# Tuning a minibinder against an HNH nuclease domain protein

The starting design was an 86-residue minibinder that had no reliably predicted way of sitting on its target, an HNH nuclease domain-containing protein from *Nocardioides* (possibly just one domain of it). Every structure and change in binding here was computed, not measured.

Target: MDQIRAWCGRPDVQVTVTRVIDLRKRLECQGYRPTPEIREHVIVRDGTCVFPWCGRNARLCDLDHVIPYDHDDPEQGGPTATDNLAPLCRRHHRLKTRGRWRYEMTEPGVFVWTSPLGHTYLRDHTGSRPIGRAWPEPGVPSPRDRIDAPDPDDLPDAHPPDL

Starting binder: MSYYVRPFKDRDRPGEFIINVVIDIGDMEYAFRVTIRARRARDIRPEVEVDGNIVRIRFYDERGRRLATVIVDLRTGDTEVRFYRR

Predicted complex (target, then binder):
């Protein structure tokens, strides 16, 4: 139960508290457009555009279907649900739409982004950080764990020089 | 238990601050939003204290003066706001 109180000593300060939201509950609706409840859940969960290091307020973003919605056959596309929606500002939504960057939500509020060159980044509630280079390219062996792993620069199809 | 706070200042509404609070308690994760309009403040600095299911958020202006405290009971959703005089 949300309650707003005005106290007589501070006419220059007003405070409103919204309803407490259980972020662990999955919400879903039919159709493309999220309900206000789903929208508010996602906005509060993520806080900003979920592109790495973006600070655009999530309330000013559109909600992107991580797995795209299929307008012709919705059962073949991604659901309109809290575990498939994330806020993206217009600029970073274009980067995803044009196929240059891709992302996945590994759990609600936790996102892994992959750049066009295969670099990966984690964005969660603590912020954004690099998490390494994916090995998605064909013909490149996975690095072995431990001392005996070959130097990635010595492998066929080597990636760019050491930064 | 962990928590985080993401404050936002609205440039189109000077004196309005939106503070999203998310608190992770074991297998439960709760969120709520505090909108504070402080017409004379240039900035608001929240300090969060969590004690069991009770969340206390103290709001200070840029001069360090306490403006308000929000107290939320996560189990019931009950809220209380206290204001301070100089």
């Amino acid at each position: 139960m949300d309650q707003i109180r005005a106290w007589c000593g501070r006419p220059d300060v007003q405070v409103t508290v919204t309803r407490v939201i259980d972020l662990r509950k999955r919400l879903e609706c039919q159709g493309y457009r999220p309900t206000p409840e789903i929208r508010e859940h996602v906005i509060v969960r993520d806080g900003t555009c979920v592109f790495p290091w973006c600070g655009r307020n999530a309330r000013l973003c559109d909600l992107d279907h991580v797995i795209p919605y299929d307008h012709d056959d919705p059962e073949q596309g991604g659901p309109t649900a809290t575990d498939n929606l994330a806020p993206l500002c217009r600029r970073h939504h274009r980067l995803k739409t044009r196929g240059r960057w891709r992302y996945e939500m590994t759990e609600p509020g936790v996102f892994v982004w992959t750049s066009p060159l295969g670099h990966t980044y984690l964005r969660d509630h603590t912020g954004s950080r690099p998490i390494g280079r994916a090995w998605p390219e064909p013909g490149v062996p996975s690095p072995r764990d431990r001392i005996d792993a070959p130097d990635p620069d010595d492998l066929p199809d080597a990636h760019p020089p050491d930064l | 238990m962990s928590y985080y706070v993401r404050p936002f200042k609205d440039r189109d509404r000077p004196g309005e601050f939106i503070i999203n609070v998310v608190i992770d308690i074991g297998d439960m994760e709760y969120a709520f939003r505090v909108t504070i309009r402080a017409r004379r403040a240039r900035d608001i600095r929240p300090e969060v204290e969590v004690d069991g299911n009770i969340v206390r958020i103290r709001f200070y202006d840029e001069r360090g003066r306490r403006l308000a405290t929000v107290i939320v009971d996560l189990r019931t959703g009950d809220t209380e706001v206290r204001f301070y005089r100089r």

A script made each mutant by replacing binder residues in the baseline, the best design up to that point.

## 1. D24→F and D78→P

Two binder aspartates were replaced, neither with assignable contacts. If both replacements were made, the prediction went, the binder would bind better, and this mutant became the baseline.

It now had a defined position, with F24 against target H125 and P78 against target I4. Trading charges for nonpolar rings plausibly made these surfaces easier to bury.

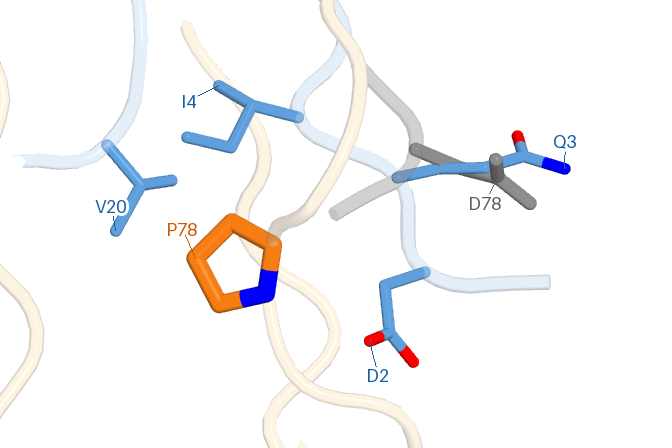
D78→P, with the old side chain in gray, the new in orange, and target D2, Q3, I4 and V20 in blue. Dashes in these pictures mark polar contacts in a single prediction; a bond that most other predictions lack is treated as absent in the text.

## 2. Y4→V and P78→E

Binder Y4 hydrogen-bonded to the backbone of target V44, while P78 rested on target I4. Per the model, the replacements probably lowered affinity, so the baseline stayed.

The mutant could no longer be placed reliably. Valine cannot supply tyrosine's side-chain hydrogen bond, and glutamate returned a charge to a nonpolar contact; either could have been responsible.

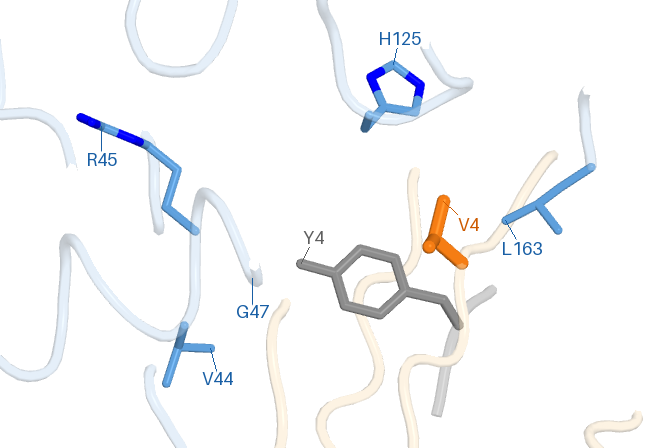
Y4→V, with target V44, R45, G47 and H125.

## 3. E29→R and R37→I

Binder E29 touched target L23 but lay near the similarly negative target D22. Binder R37 paired backbones with target Q14. The short version: likely better predicted binding, and a new baseline.

R29 and I37 kept the contacts with target L23 and Q14, while nonpolar packing rearranged elsewhere. Relief of charge repulsion was a plausible cause, though neither replacement was tested alone.

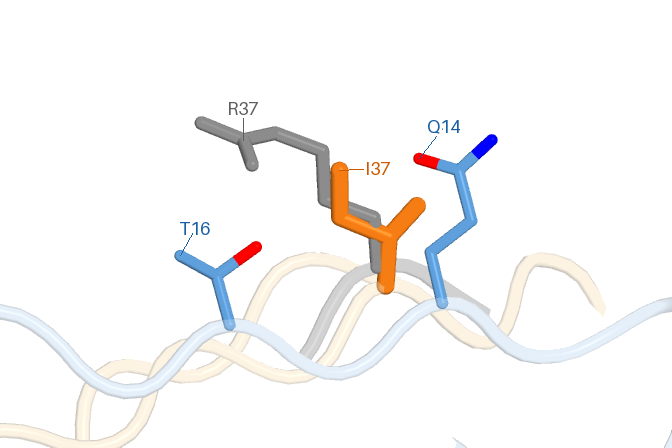
R37→I, with target Q14 and T16.

## 4. N20→T and E80→L

Binder N20 touched target V44 and hydrogen-bonded to target R59; E80 had no lasting partner. With these replacements, the binder was expected to bind about as before, and neither was kept.

T20 reproduced both interactions, and L80 remained unengaged. One small polar side chain apparently stood in for another.

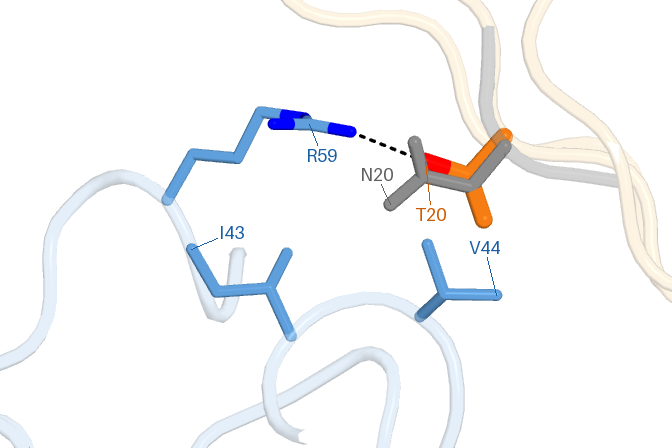
N20→T, with target I43, V44 and R59.

## 5. F8→Y, D10→H and R33→Q

Binder F8 lay against target N57, R59 and L60, while D10 made no consistent contact. Binder R33 paired backbones with target T18 and formed a salt bridge with target E40, but sat near the positive target R59. If all three were replaced, the binder was predicted to bind far better. This became the baseline.

The binder shifted. Q33 kept the backbone pairing and hydrogen-bonded to target R59, Y8 met target T48, and H10 stayed free. Binder R29 also gained a backbone bond to target L23. Turning repulsion into a hydrogen bond may have outweighed the lost salt bridge, but no single replacement could be credited.

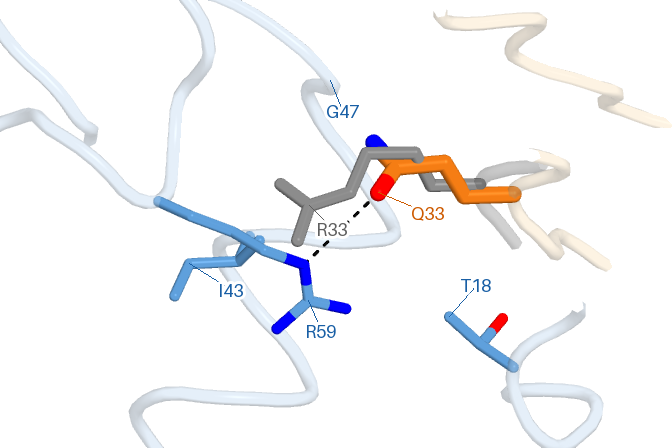
R33→Q, with target T18, I43, G47 and R59.

## 6. Y4→N, R11→W and V81→L

Binder Y4 touched target H125 and T126, V81 touched target W7 and V15, and R11 had no regular partner. The model indicated that these replacements probably lowered affinity, and they were dropped.

W11 reached target L60, but N4 retained only target H125, and L81 merely grazed target Q3 and V15. Binder P78 lost target R5 and W7. Leucine's different shape may have unsettled that strand.

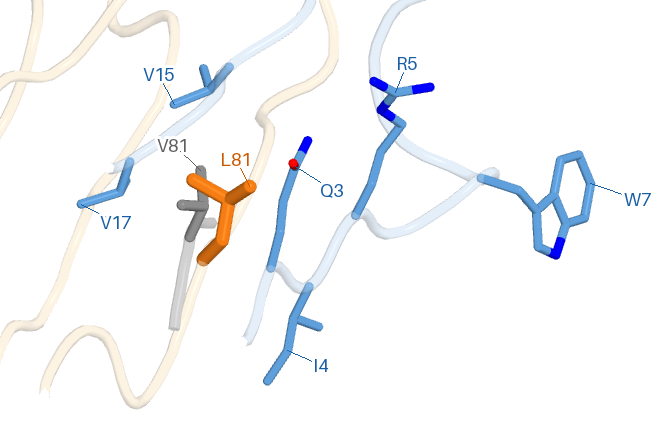
V81→L, with target Q3, W7, V15 and V17.

## 7. R6→Y and Q33→P

Binder R6 touched target T126 near the like-charged target R123, and Q33 bonded to target T18 and R59. In short, the prediction was likely worse binding, so the baseline held.

Y6 met target G47, T48 and H125. P33 touched target V44 but lost glutamine's hydrogen bonds. Proline lacks the backbone NH used in strand pairing, which probably cost more than the new packing returned.

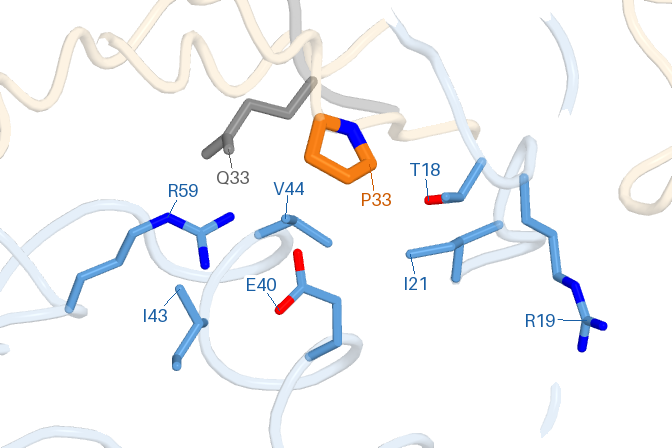
Q33→P, with target T18, V44 and R59.

## 8. Y8→G, N20→E and P78→E

Binder Y8 rested on target T48, and N20 brushed target G47. Binder P78 nestled among target R5, W7, V17 and T18, with a backbone hydrogen bond to that arginine. With these replacements, the binder was predicted to bind far less avidly, and they were discarded.

E20 formed a salt bridge with target R59, but G8 and E78 held no stable contacts. Lost packing, perhaps compounded by glycine loosening a strand, seemed to outweigh the charge pair.

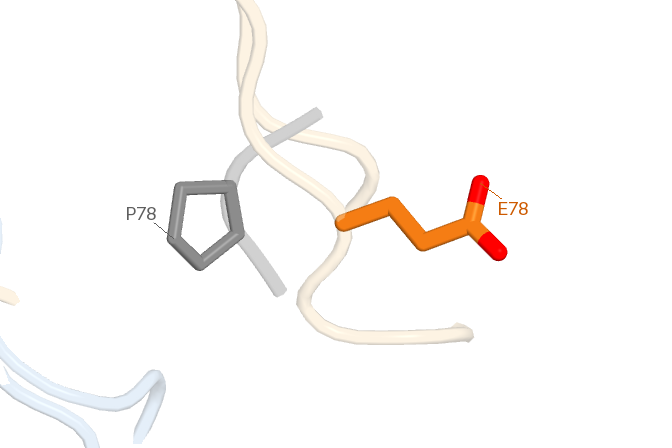
P78→E, with no target residue near enough to be drawn.

## 9. L74→I and Y84→Q

Binder L74 skimmed target V20, and Y84 hydrogen-bonded through its backbone to target R10. If both were replaced, the binder was expected to bind about equally well. The baseline was unchanged.

Both contacts survived, presumably because isoleucine resembles leucine and the backbone bond did not need tyrosine's ring.

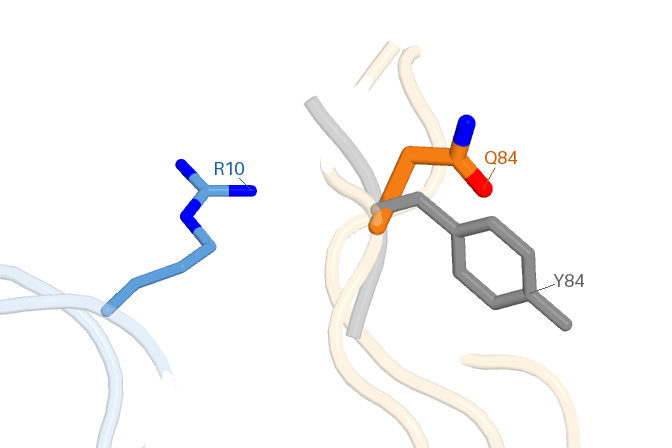
Y84→Q, with target R10.

## 10. Y4→F and I18→T

Binder Y4 lay against target H125 and T126, while I18 just reached target N57. Per the model, the pair probably boosted affinity, and the mutant became the baseline.

F4 kept both partners, and T18 had none. Binder N20 gained a hydrogen bond to the backbone of target V44, and I36 reached target V13, though other contacts faded. The tyrosine hydroxyl looked dispensable, but the contacts did not clearly explain the gain.

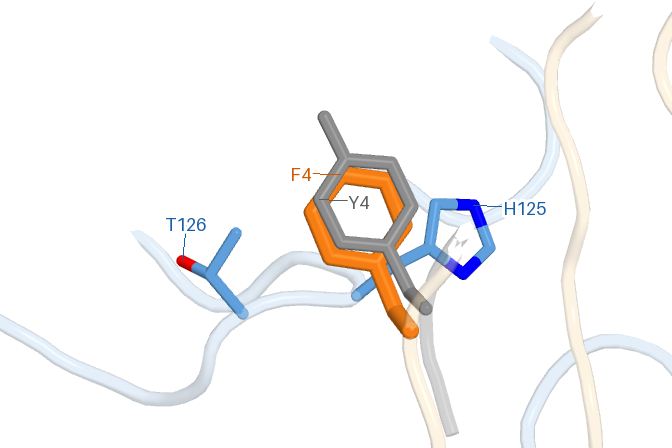
Y4→F, with target H125 and T126.

## 11. A31→M and F83→Y

Binder A31 paired backbones with target I21 and fitted against target L23 and V44. Binder F83 sat among target W7, G9, V13 and V15. The short version of the prediction: likely far worse binding. Neither replacement was kept.

M31 retained the pairing but traded target V44 for R45. Y83 hydrogen-bonded to the backbone of target V15 and lost target W7 and G9. Extra bulk and a new hydroxyl may each have disturbed a snug nonpolar fit.

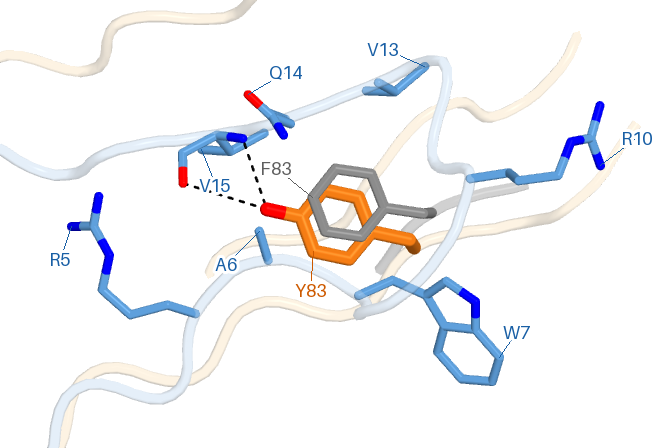
F83→Y, with target A6, W7, V13, Q14 and V15.

## 12. I36→F and V81→Y

Binder I36 touched target V13 and V15, and V81 shared the latter. With aromatic rings at both positions, the modelled binder looked likely to bind less avidly, so the baseline remained.

Both rings kept those contacts, and Y81 added target V17, but binder F83 lost target W7 and G9. The larger side chains may have crowded it out of place.

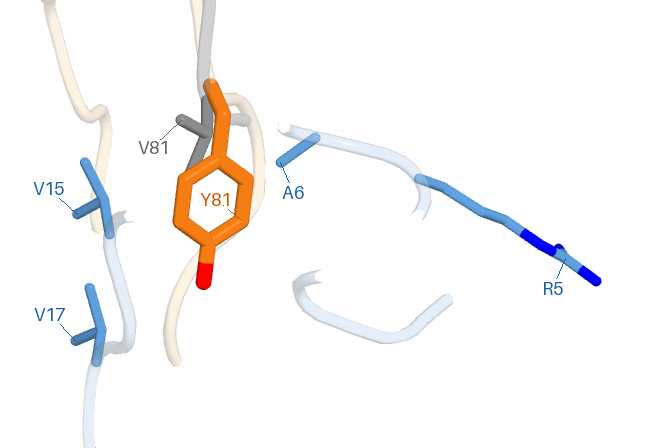
V81→Y, with target R5, A6, V15 and V17.

## 13. D27→W, V34→Q and I37→H

Binder D27 grazed target R24, V34 leaned on target V17, and I37 paired backbones with target Q14. If these replacements were made, the binder was predicted to bind far worse. They were set aside.

No dependable binding position remained. Polar glutamine facing a target valine was a reasonable suspect, though the other replacements could have contributed.

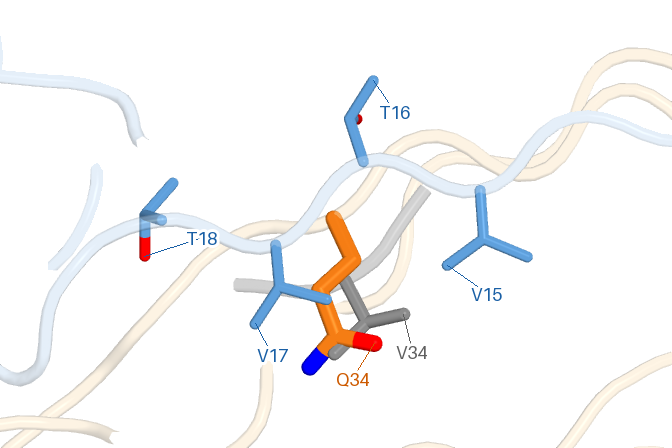
V34→Q, with target V15, T16, V17 and T18.

## 14. V22→Y, Q33→A and F83→L

Binder V22 touched target H125, Q33 bonded to target T18 and R59, and F83 covered target W7, G9, V13 and V15. According to the model, the trio probably lowered affinity, and the baseline stood.

Y22 added a hydrogen bond to the backbone of target R45. However, A33 kept only its backbone bonds, and L83 reached only target V13 and V15. The smaller side chains probably gave up more than tyrosine gained.

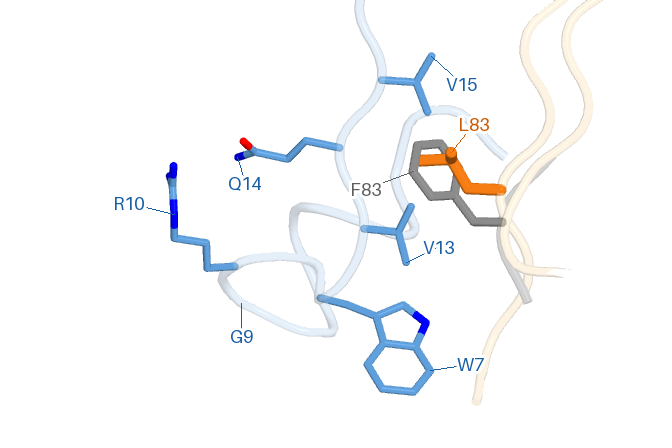
F83→L, with target W7, G9, V13 and V15.

## 15. R39→K and L74→Q

Binder R39 hydrogen-bonded to the backbone of target P11 and paired backbones with target D12, while L74 brushed target V20. In brief: likely far worse predicted binding, and neither replacement was retained.

The binder shifted, leaving K39 only glancing off target D12 and Q74 without a partner. Lysine preserved the charge, so arginine's hydrogen-bonding geometry may have mattered, although the loss of leucine could also have contributed.

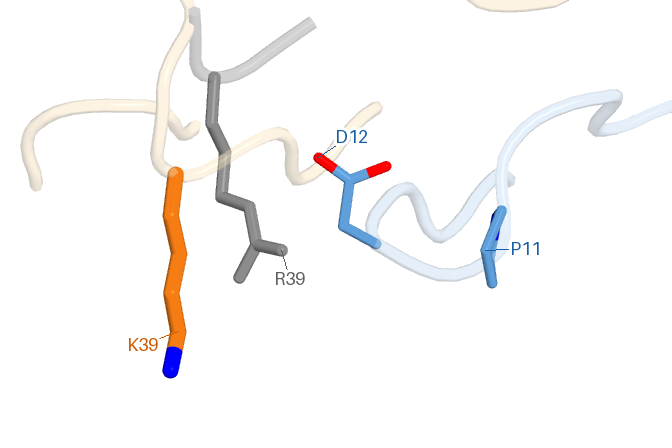
R39→K, with target P11 and D12.

## What this target wants

The best design was mutant 10, predicted to bind far better than the start and with a confidently modelled interface. It carried Y4→F, F8→Y, D10→H, I18→T, D24→F, E29→R, R33→Q, R37→I and D78→P.

Final binder: MSYFVRPYKHRDRPGEFTINVVIFIGDMRYAFQVTIIARRARDIRPEVEVDGNIVRIRFYDERGRRLATVIVDLRTGPTEVRFYRR

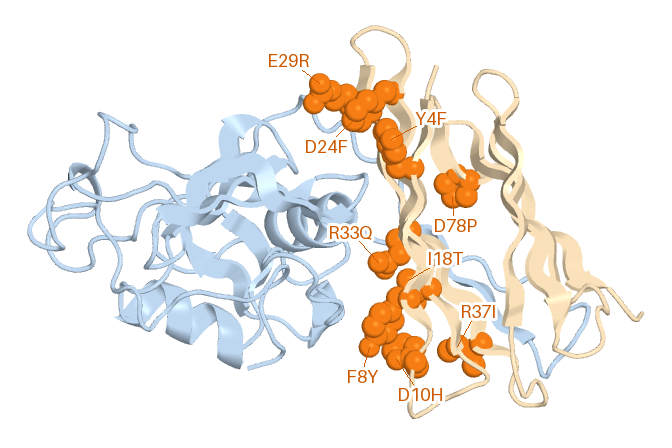
The final complex, with the target pale blue, the binder pale orange and side chains that differ from the start as orange spheres.

The predictions favored a binder strand running alongside target residues 12 to 23, joined backbone to backbone through binder positions 29, 31, 33, 35 and 37 and loop residue R39. Because replacements always came in groups, the side-chain preferences remained inferences.

Along that stretch of the binder, they favored no negative charge at 29, a small residue at 31, a neutral hydrogen-bonding partner for target R59 at 33, and arginine at 39. Compact nonpolar binder residues V34, I36, P78 and V81 covered target V13, V15 and V17, with binder F83 extending to target W7 and G9. Binder phenylalanines at 4 and 24 suited target H125.

The predictions argued against proline in the pairing strand, glycine at binder position 8, acids at 78, a polar residue at 34, extra bulk at 31, 36 or 81, and even the conservative-looking F83→Y and R39→K.